# Mutations in a nanobody designed against a Micrococcaceae helix-turn-helix transcriptional regulator

Target: MNRQEPEGPRFAAQDQPEQLLTRNQVAQWLNMAPKTLANLASSGRGPDYVKFPGGALRYERAVVEAWIASSRRSAA

Starting nanobody (both chains numbered sequentially): EVQLVESGGGLVQPGGSLRLSCAASGSVFNIYFMAWYRQAPGKGRELVAGILNNGGTTYADSVKGRFTISRDNAKNTLYLQMNSLRPEDTAVYYCAFLLRQGIGGGSRRYWGQGTLVTVSS

Co-folded model of the target and the binder:
């Protein structure tokens, strides 16, 4: 019974590049409210994420970067 | 059930070129993101390049200008054109697909079995 996950894996340190981001980290990176990012996800228009046991959501940095690149074309 | 099959690996001399392919088969719906990763002997797995279903791309700094990722949505196939190959590019290359699990459900990642690229004289 593991409703509360301990701190994330230590490999977010120097051995592996940081590849997983929380919604708040992505929202801050994109300069948008976390609710706005959540609405994009629920509508299928935002960067997608992976669900972990216990309900945690994580975004891969590569996916967000690719999403940013594609979104610049739709700024019109 | 989704299976990814890489092809196109092999032995090539420094300065050479190689094209990798990764084809998806099975119940393949809603491919959101496709990427190539690589793992050299004794090293961790690293991203090489990624591409979204709408064409947005990202590349590792070590391959920019030499490698080009592309996809054929009609064939559910991912490509990596590798030019100006160096011994440091020697690795097993893996493709990975993220399939969207429905709206608001996130994605599930699938991995291929890998294809070996050896750059050596």
């Amino acid at each position: 019974m593991n409703r509360q996950e301990p701190e994330g894996p230590r490999f977010a340190a120097q051995d592996q590049p940081e590849q997983l981001l929380t919604r708040n980290q992505v929202a801050q990176w994109l300069n948008m409210a976390p609710k706005t990012l959540a609405n994009l996800a629920s509508s299928g228009r935002g960067p997608d994420y992976v669900k972990f046991p216990g309900g945690a959501l994580r975004y891969e940095r590569a996916v967000v970067e690719a999403w940013i690149a594609s979104s610049r074309r739709s700024a019109a | 059930e989704v299976q990814l099959v890489e092809s196109g690996g092999g032995l090539v001399q420094p300065g050479g070129s190689l094209r990798l392919s990764c084809a998806a088969s099975g119940s393949v719906f809603n491919i959101y993101f496709m990427a190539w990763y690589r793992q050299a002997p004794g090293k961790g797995r690293e991203l090489v390049a990624g591409i979204l279903n709408n064409g947005g791309t990202t590349y590792a700094d070590s391959v920019k200008g030499r490698f080009t990722i592309s996809r054929d949505n009609a064939k559910n196939t991912l490509y990596l054109q590798m030019n100006s190959l160096r011994p440091e590019d020697t690795a097993v290359y893996y493709c990975a697909f993220l399939l969207r699990q429905g709206i608001g459900g996130g994605s599930r990642r699938y991995w291929g079995q890998g294809t070996l690229v050896t750059v050596s004289s």

All structures and outcomes below came from a structural model and are plausible but untested predictions.

## T57W and G105E

Combining T57W in CDR2 with G105E in CDR3 was predicted to be beneficial, and this mutant became the reference. Both positions remained peripheral, W57 grazing target E65, A66 and A69, and E105 target Y49 and K51. Nearby, binder I103 gained packing against target G44, and binder G104 a backbone hydrogen bond to target K51. CDR3 may have settled more closely, but neither mutation could be credited alone.

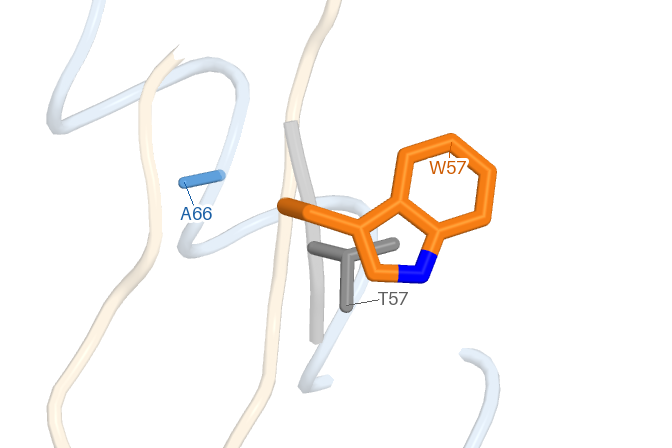
T57W near target A66, with the old side chain gray, the new one orange and target residues blue. Throughout, dashed lines are the polar contacts of just the one model drawn; only those that persist from model to model count as bonds in the text.

## E105L

The CDR3 mutation E105L was predicted to be neutral and was not kept. Leucine brushed target Y49 and K51 as glutamate had, suggesting that the charge contributed little at this stage.

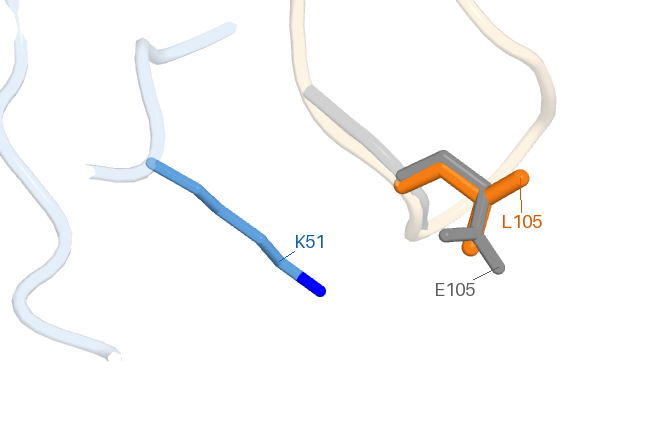
E105L beside target K51.

## R108A

R108A, in CDR3, gave a predicted loss and was discarded. Neither side chain held a steady contact with the target, yet the nanobody bound in a different pose. Direct contacts did not explain the loss; the arginine may have supported the loop's shape.

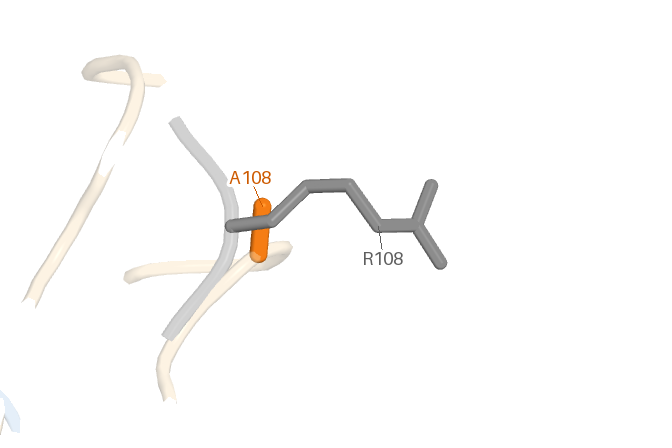
R108A, with the old binder laid onto the new pose and no target residue close enough to draw.

## W57R and G104M

Predicted affinity was lower with W57R and G104M, so the reference stood. R57 only skimmed target A66 and A69. M104 kept the backbone hydrogen bonds to target Y49 and K51 and added packing on target S42. That extra contact left the loss unexplained, and either mutation could have been responsible.

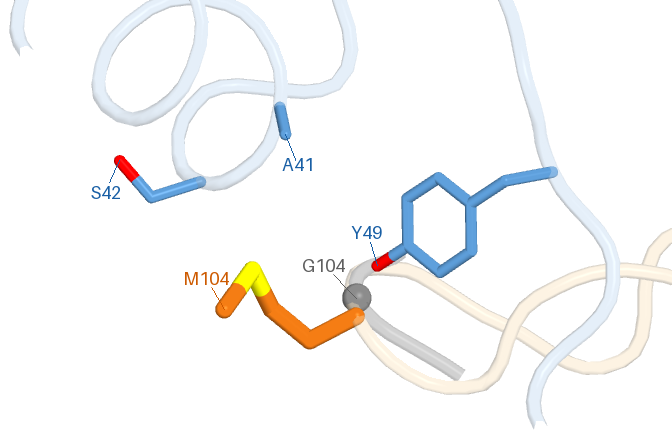
G104M with target A41, S42 and Y49.

## F33Y and N54G

The mutant carrying F33Y in CDR1 and N54G in CDR2 was a far poorer predicted binder and was dropped. It could not be placed reliably on the target. In the reference, F33 packed against target A62 and V63, while N54 hydrogen-bonded to target S70 and, through its backbone, R73. A hydroxyl at a nonpolar patch or a more flexible CDR2 could each have been costly.

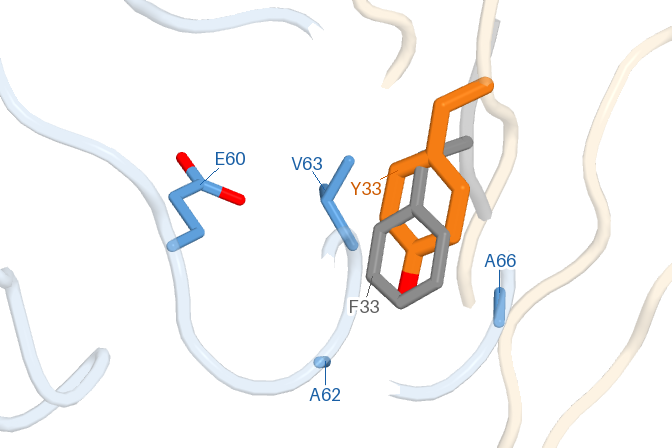
F33Y with target E60, A62, V63 and A66.

## G55N and R109Y

Together, G55N in CDR2 and R109Y in CDR3 were predicted to be deleterious and were not retained. N55, like glycine, made only glancing contact with target R73. Y109 lay against target V50 and E60, giving up the arginine's salt bridge to E60 and its packing on target Q16. Binder W57 gained contact with R73, but binder N54 lost its bond there and binder L98 left E60. The broken charge pair was a plausible cause, though it was not isolated.

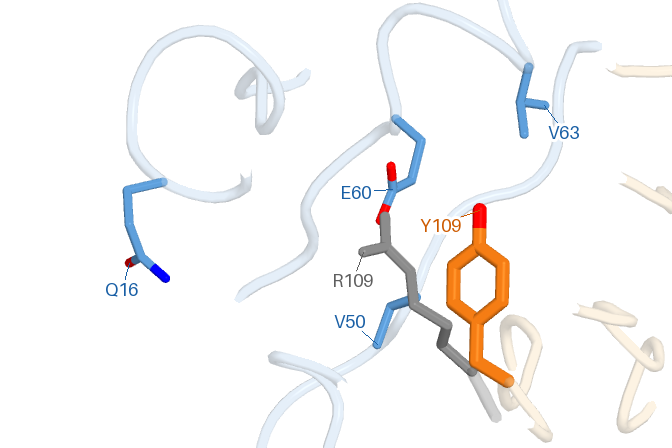
R109Y with target Q16, V50, E60 and V63.

## W57F

W57F left predicted affinity essentially unchanged, and tryptophan was kept. Phenylalanine still grazed target A66 and A69, though no longer E65, so a smaller aromatic ring appeared sufficient at this edge of the interface.

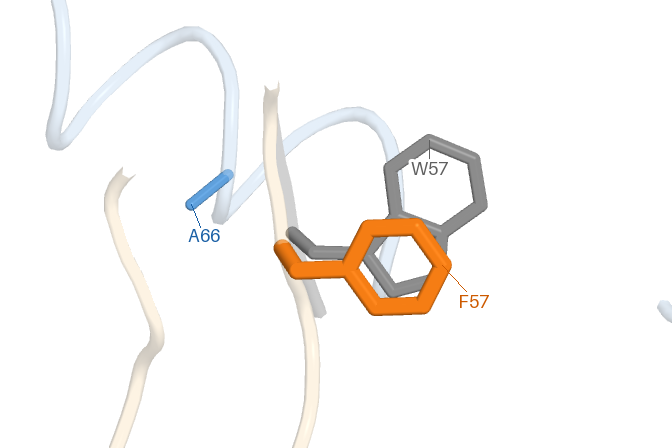
W57F near target A66.

## G55A and G56V

A large predicted loss followed G55A and G56V, which were rejected. The model found no dependable binding arrangement. The two CDR2 glycines had lain lightly against the target helix, G55 at R73 and G56 at A66, S70 and R73. Branched valine may have crowded the helix or strained the turn, although the alanine's share was unknown.

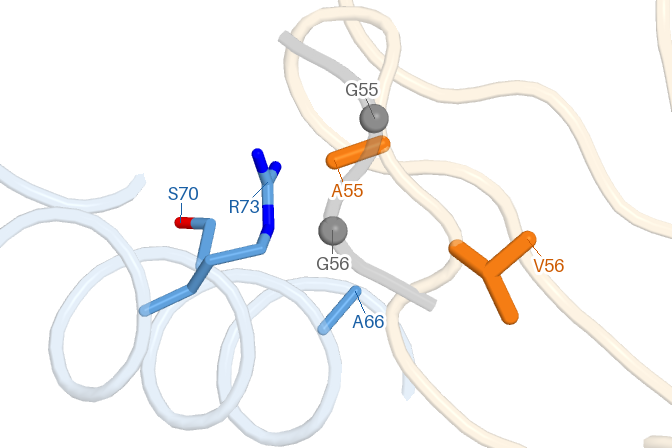
G55A and G56V, laid onto the earlier design's pose, with target A66, S70 and R73.

## F33Y and W57T

Pairing F33Y with the reversion W57T produced a poorer predicted binder, leaving the reference in place. Y33 still packed against target A62 and V63, while T57 retained only a slight contact with target A69. Binder N54, L98 and I103 lost their contacts with target R73, E60 and G44, respectively. This suggested a general loosening that could not be assigned to one mutation.

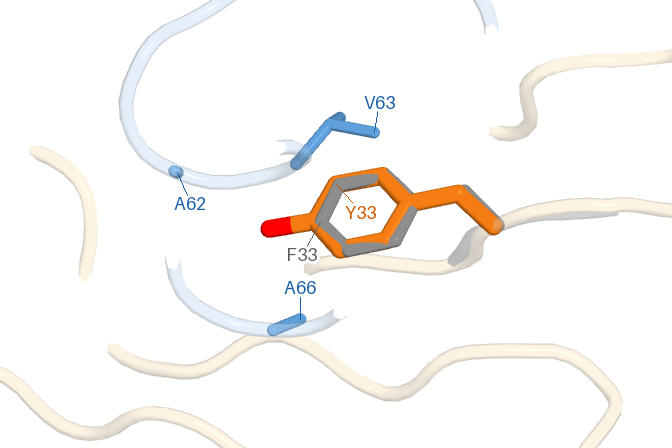
F33Y with target A62, V63 and A66.

## G55Y

G55Y gave a predicted gain and became the new reference. Where glycine had scarcely reached target R73, tyrosine packed against S70 and R73 and made a backbone hydrogen bond to R73, replacing the one from binder N54. Binder W57 also packed on R73, N53 bonded to target S70, and F33 reached target A66. An aromatic ring suits the long, cationic arginine side chain and probably anchored CDR2 on this helix.

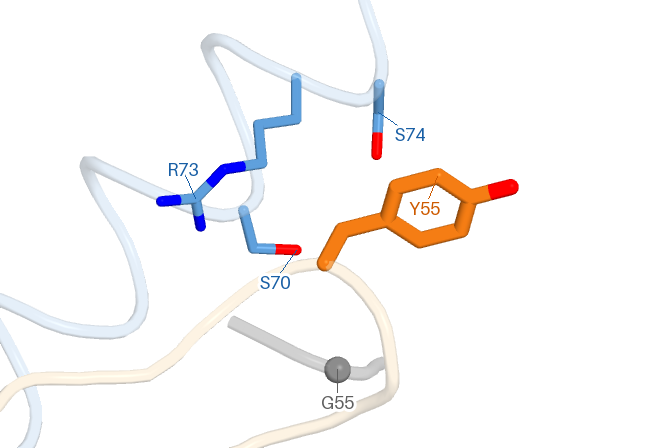
G55Y with target S70, R73 and S74, the old binder laid onto the new pose.

## N53D and G104D

Predicted affinity was higher with N53D in CDR2 and G104D in CDR3, and both were carried forward. The pose shifted, with D53 preserving the hydrogen bond to target S70. D104 kept its backbone bond to target Y49, added another hydrogen bond to that residue, and packed against target A41 and S42. A short polar side chain appeared to fit this site, although D53 may have shared in the gain.

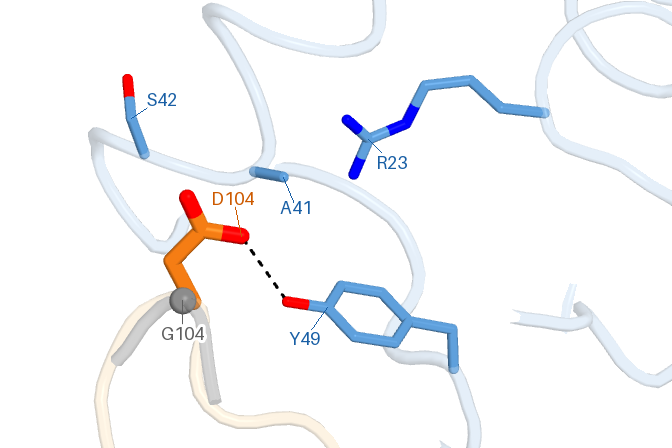
G104D with target R23, A41, S42 and Y49.

## L98K and S107F

The CDR3 pair L98K and S107F was predicted to be strongly deleterious and was discarded. No credible pose emerged. L98 had packed against target E60, while S107 had hydrogen-bonded to target D48 and paired backbone to backbone with target Y49. Phenylalanine cannot make serine's side-chain bond and may have obstructed that pairing; lysine may also have been a poor substitute for leucine's nonpolar packing.

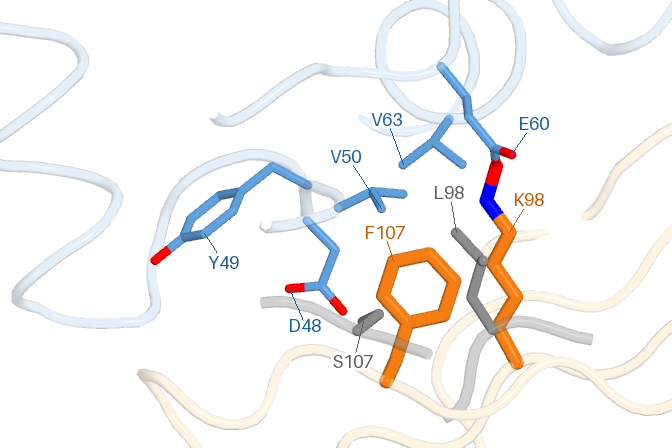
L98K and S107F with target D48, Y49, V50, E60 and V63.

## I103N and G106A

With I103N and G106A in CDR3, predicted affinity fell sharply, and the reference was retained. N103 lost isoleucine's light contact with target residues A41 to G44. A106 pressed against target Y49, V50 and K51, where glycine had only brushed D48 and Y49. Binder D104 lost a hydrogen bond to Y49, and binder L98 its packing on target E60. The added methyl may have displaced the loop, but its effect was not separated from that of I103N.

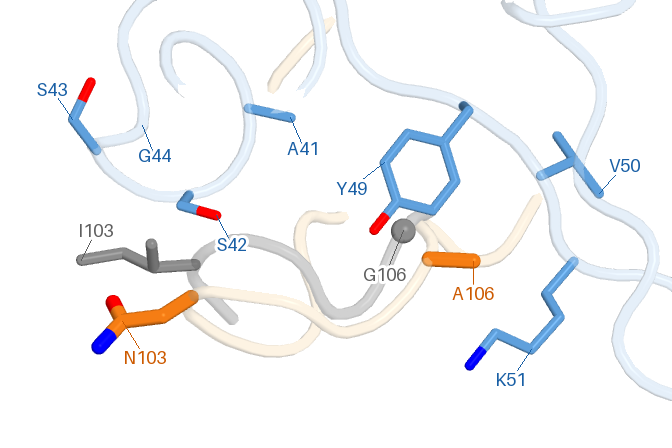
I103N and G106A with target A41 to G44 and Y49 to K51.

## N54D and R109K

The mutant with N54D and R109K was a better predicted binder and replaced the reference. Position 54 had no stable target contact before or after, and K109 reproduced the arginine's packing and salt bridge with target E60. The contacts therefore did not account for the gain.

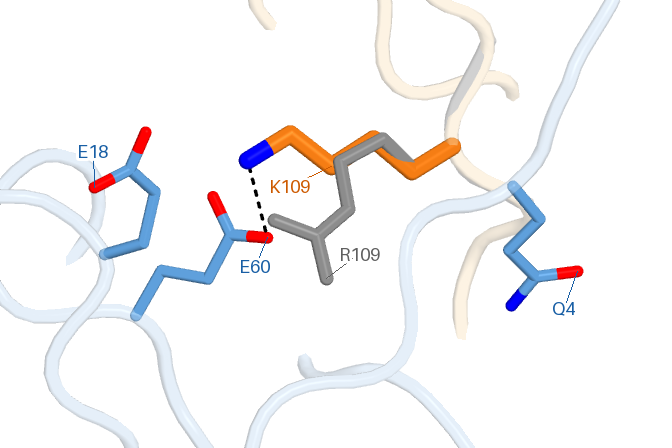
R109K with target Q4, E18 and E60.

## D104Y and G106Y

D104Y and G106Y caused a large predicted loss and were not adopted. In the reference, D104 by now formed a salt bridge with target R23 alongside its contacts with A41, S42 and Y49; Y104 held none of these. Y106 packed against target Y49 and K51 in a shifted pose. Binder R100 lost its bond to the target G44 backbone, and binder E105 a salt bridge it had acquired with K51. The two rings apparently disrupted the polar network of CDR3.

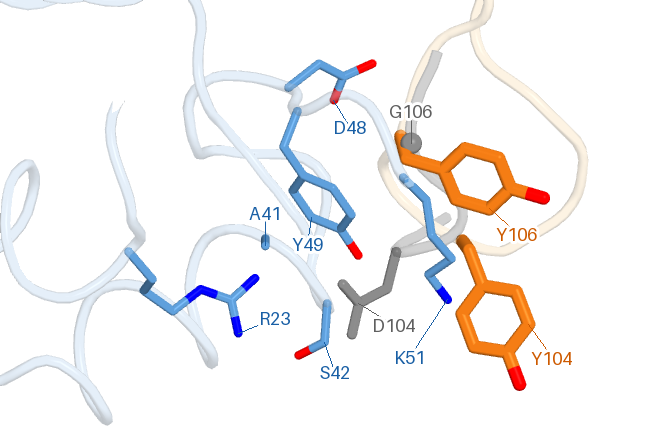
D104Y and G106Y with target R23, A41, S42, D48, Y49 and K51.

## G106N

On its own, G106N was predicted to be strongly deleterious, so glycine stayed. Asparagine packed against target V50 and K51 and hydrogen-bonded to the K51 backbone. However, the pose moved, and binder D104 lost its packing on target A41 and S42 and its backbone bond to Y49. As with alanine and tyrosine, new contacts at 106 accompanied losses at 104, suggesting that the loop needed glycine to seat properly.

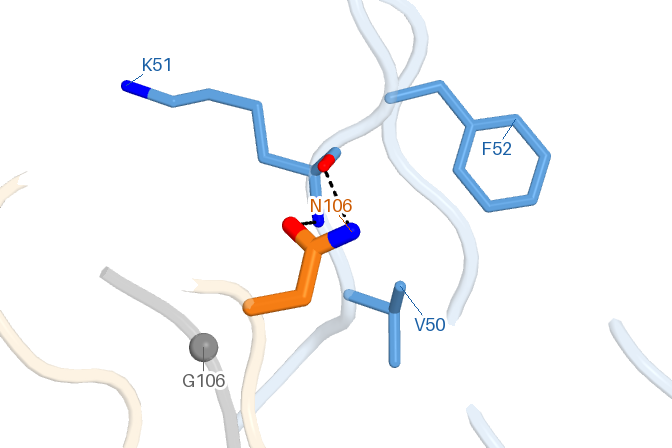
G106N with target V50, K51 and F52, the old binder laid onto the new pose.

## F33Y and K109R

Predicted affinity was lower for F33Y combined with K109R, and neither was kept. Y33 packed against target V63 and A66 but lost A62, while R109 kept the salt bridge to target E60 without lysine's packing. Binder Y32, Y37 and T58 lost contacts with target V63, E18 and E65, respectively. Every mutant containing F33Y fared worse, consistent with a preference for phenylalanine, though it was never tested alone.

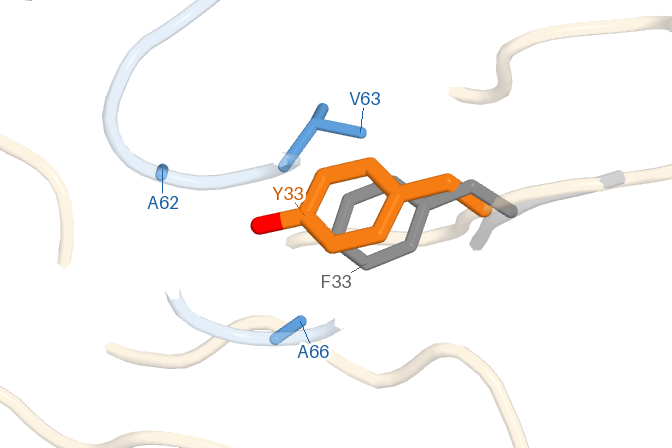
F33Y with target A62, V63 and A66.

## Final design and target preferences

The best design was the reference established by N54D and R109K, which also carried N53D, G55Y, T57W, G104D and G105E. It had a confidently modelled interface and was a far better predicted binder than the starting nanobody.

Final sequence: EVQLVESGGGLVQPGGSLRLSCAASGSVFNIYFMAWYRQAPGKGRELVAGILDDYGWTYADSVKGRFTISRDNAKNTLYLQMNSLRPEDTAVYYCAFLLRQGIDEGSRKYWGQGTLVTVSS

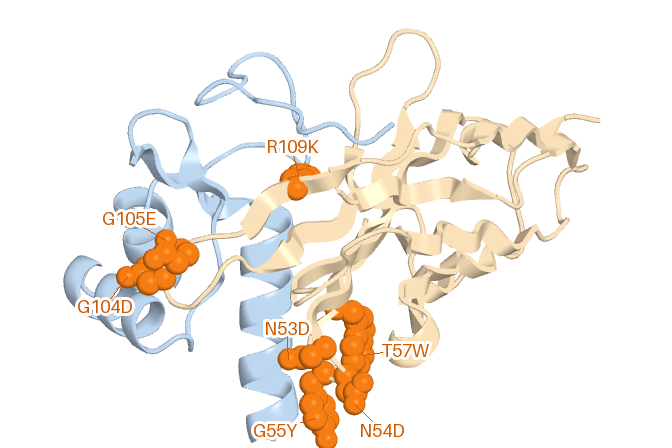
The final complex, with the target pale blue, the binder pale orange and side chains differing from the start as orange spheres.

Along the target helix from A62 to S74, the predictions favored nonpolar and aromatic packing: binder F33, L47 and L52 over A62, V63, A66 and W67, and Y55 and W57 against R73. Y55 was the only gain traced to a single mutation. Binder D53 and T58 supplied hydrogen bonds to target S70 and E65.

In CDR3, they favored complementary charges and backbone pairing. Binder R100 and K109 met target D48 and E60, while binder D104 and E105 met target R23 and K51, although position 105 had earlier tolerated leucine. Small, polar S107 joined D104 in bonding to target Y49.

The predictions argued most clearly against replacing binder G106 or truncating R108. Paired mutations also cautioned against tyrosine at 33, valine at 56, aromatic rings at 104 or 107, and loss of the positive charge at 109.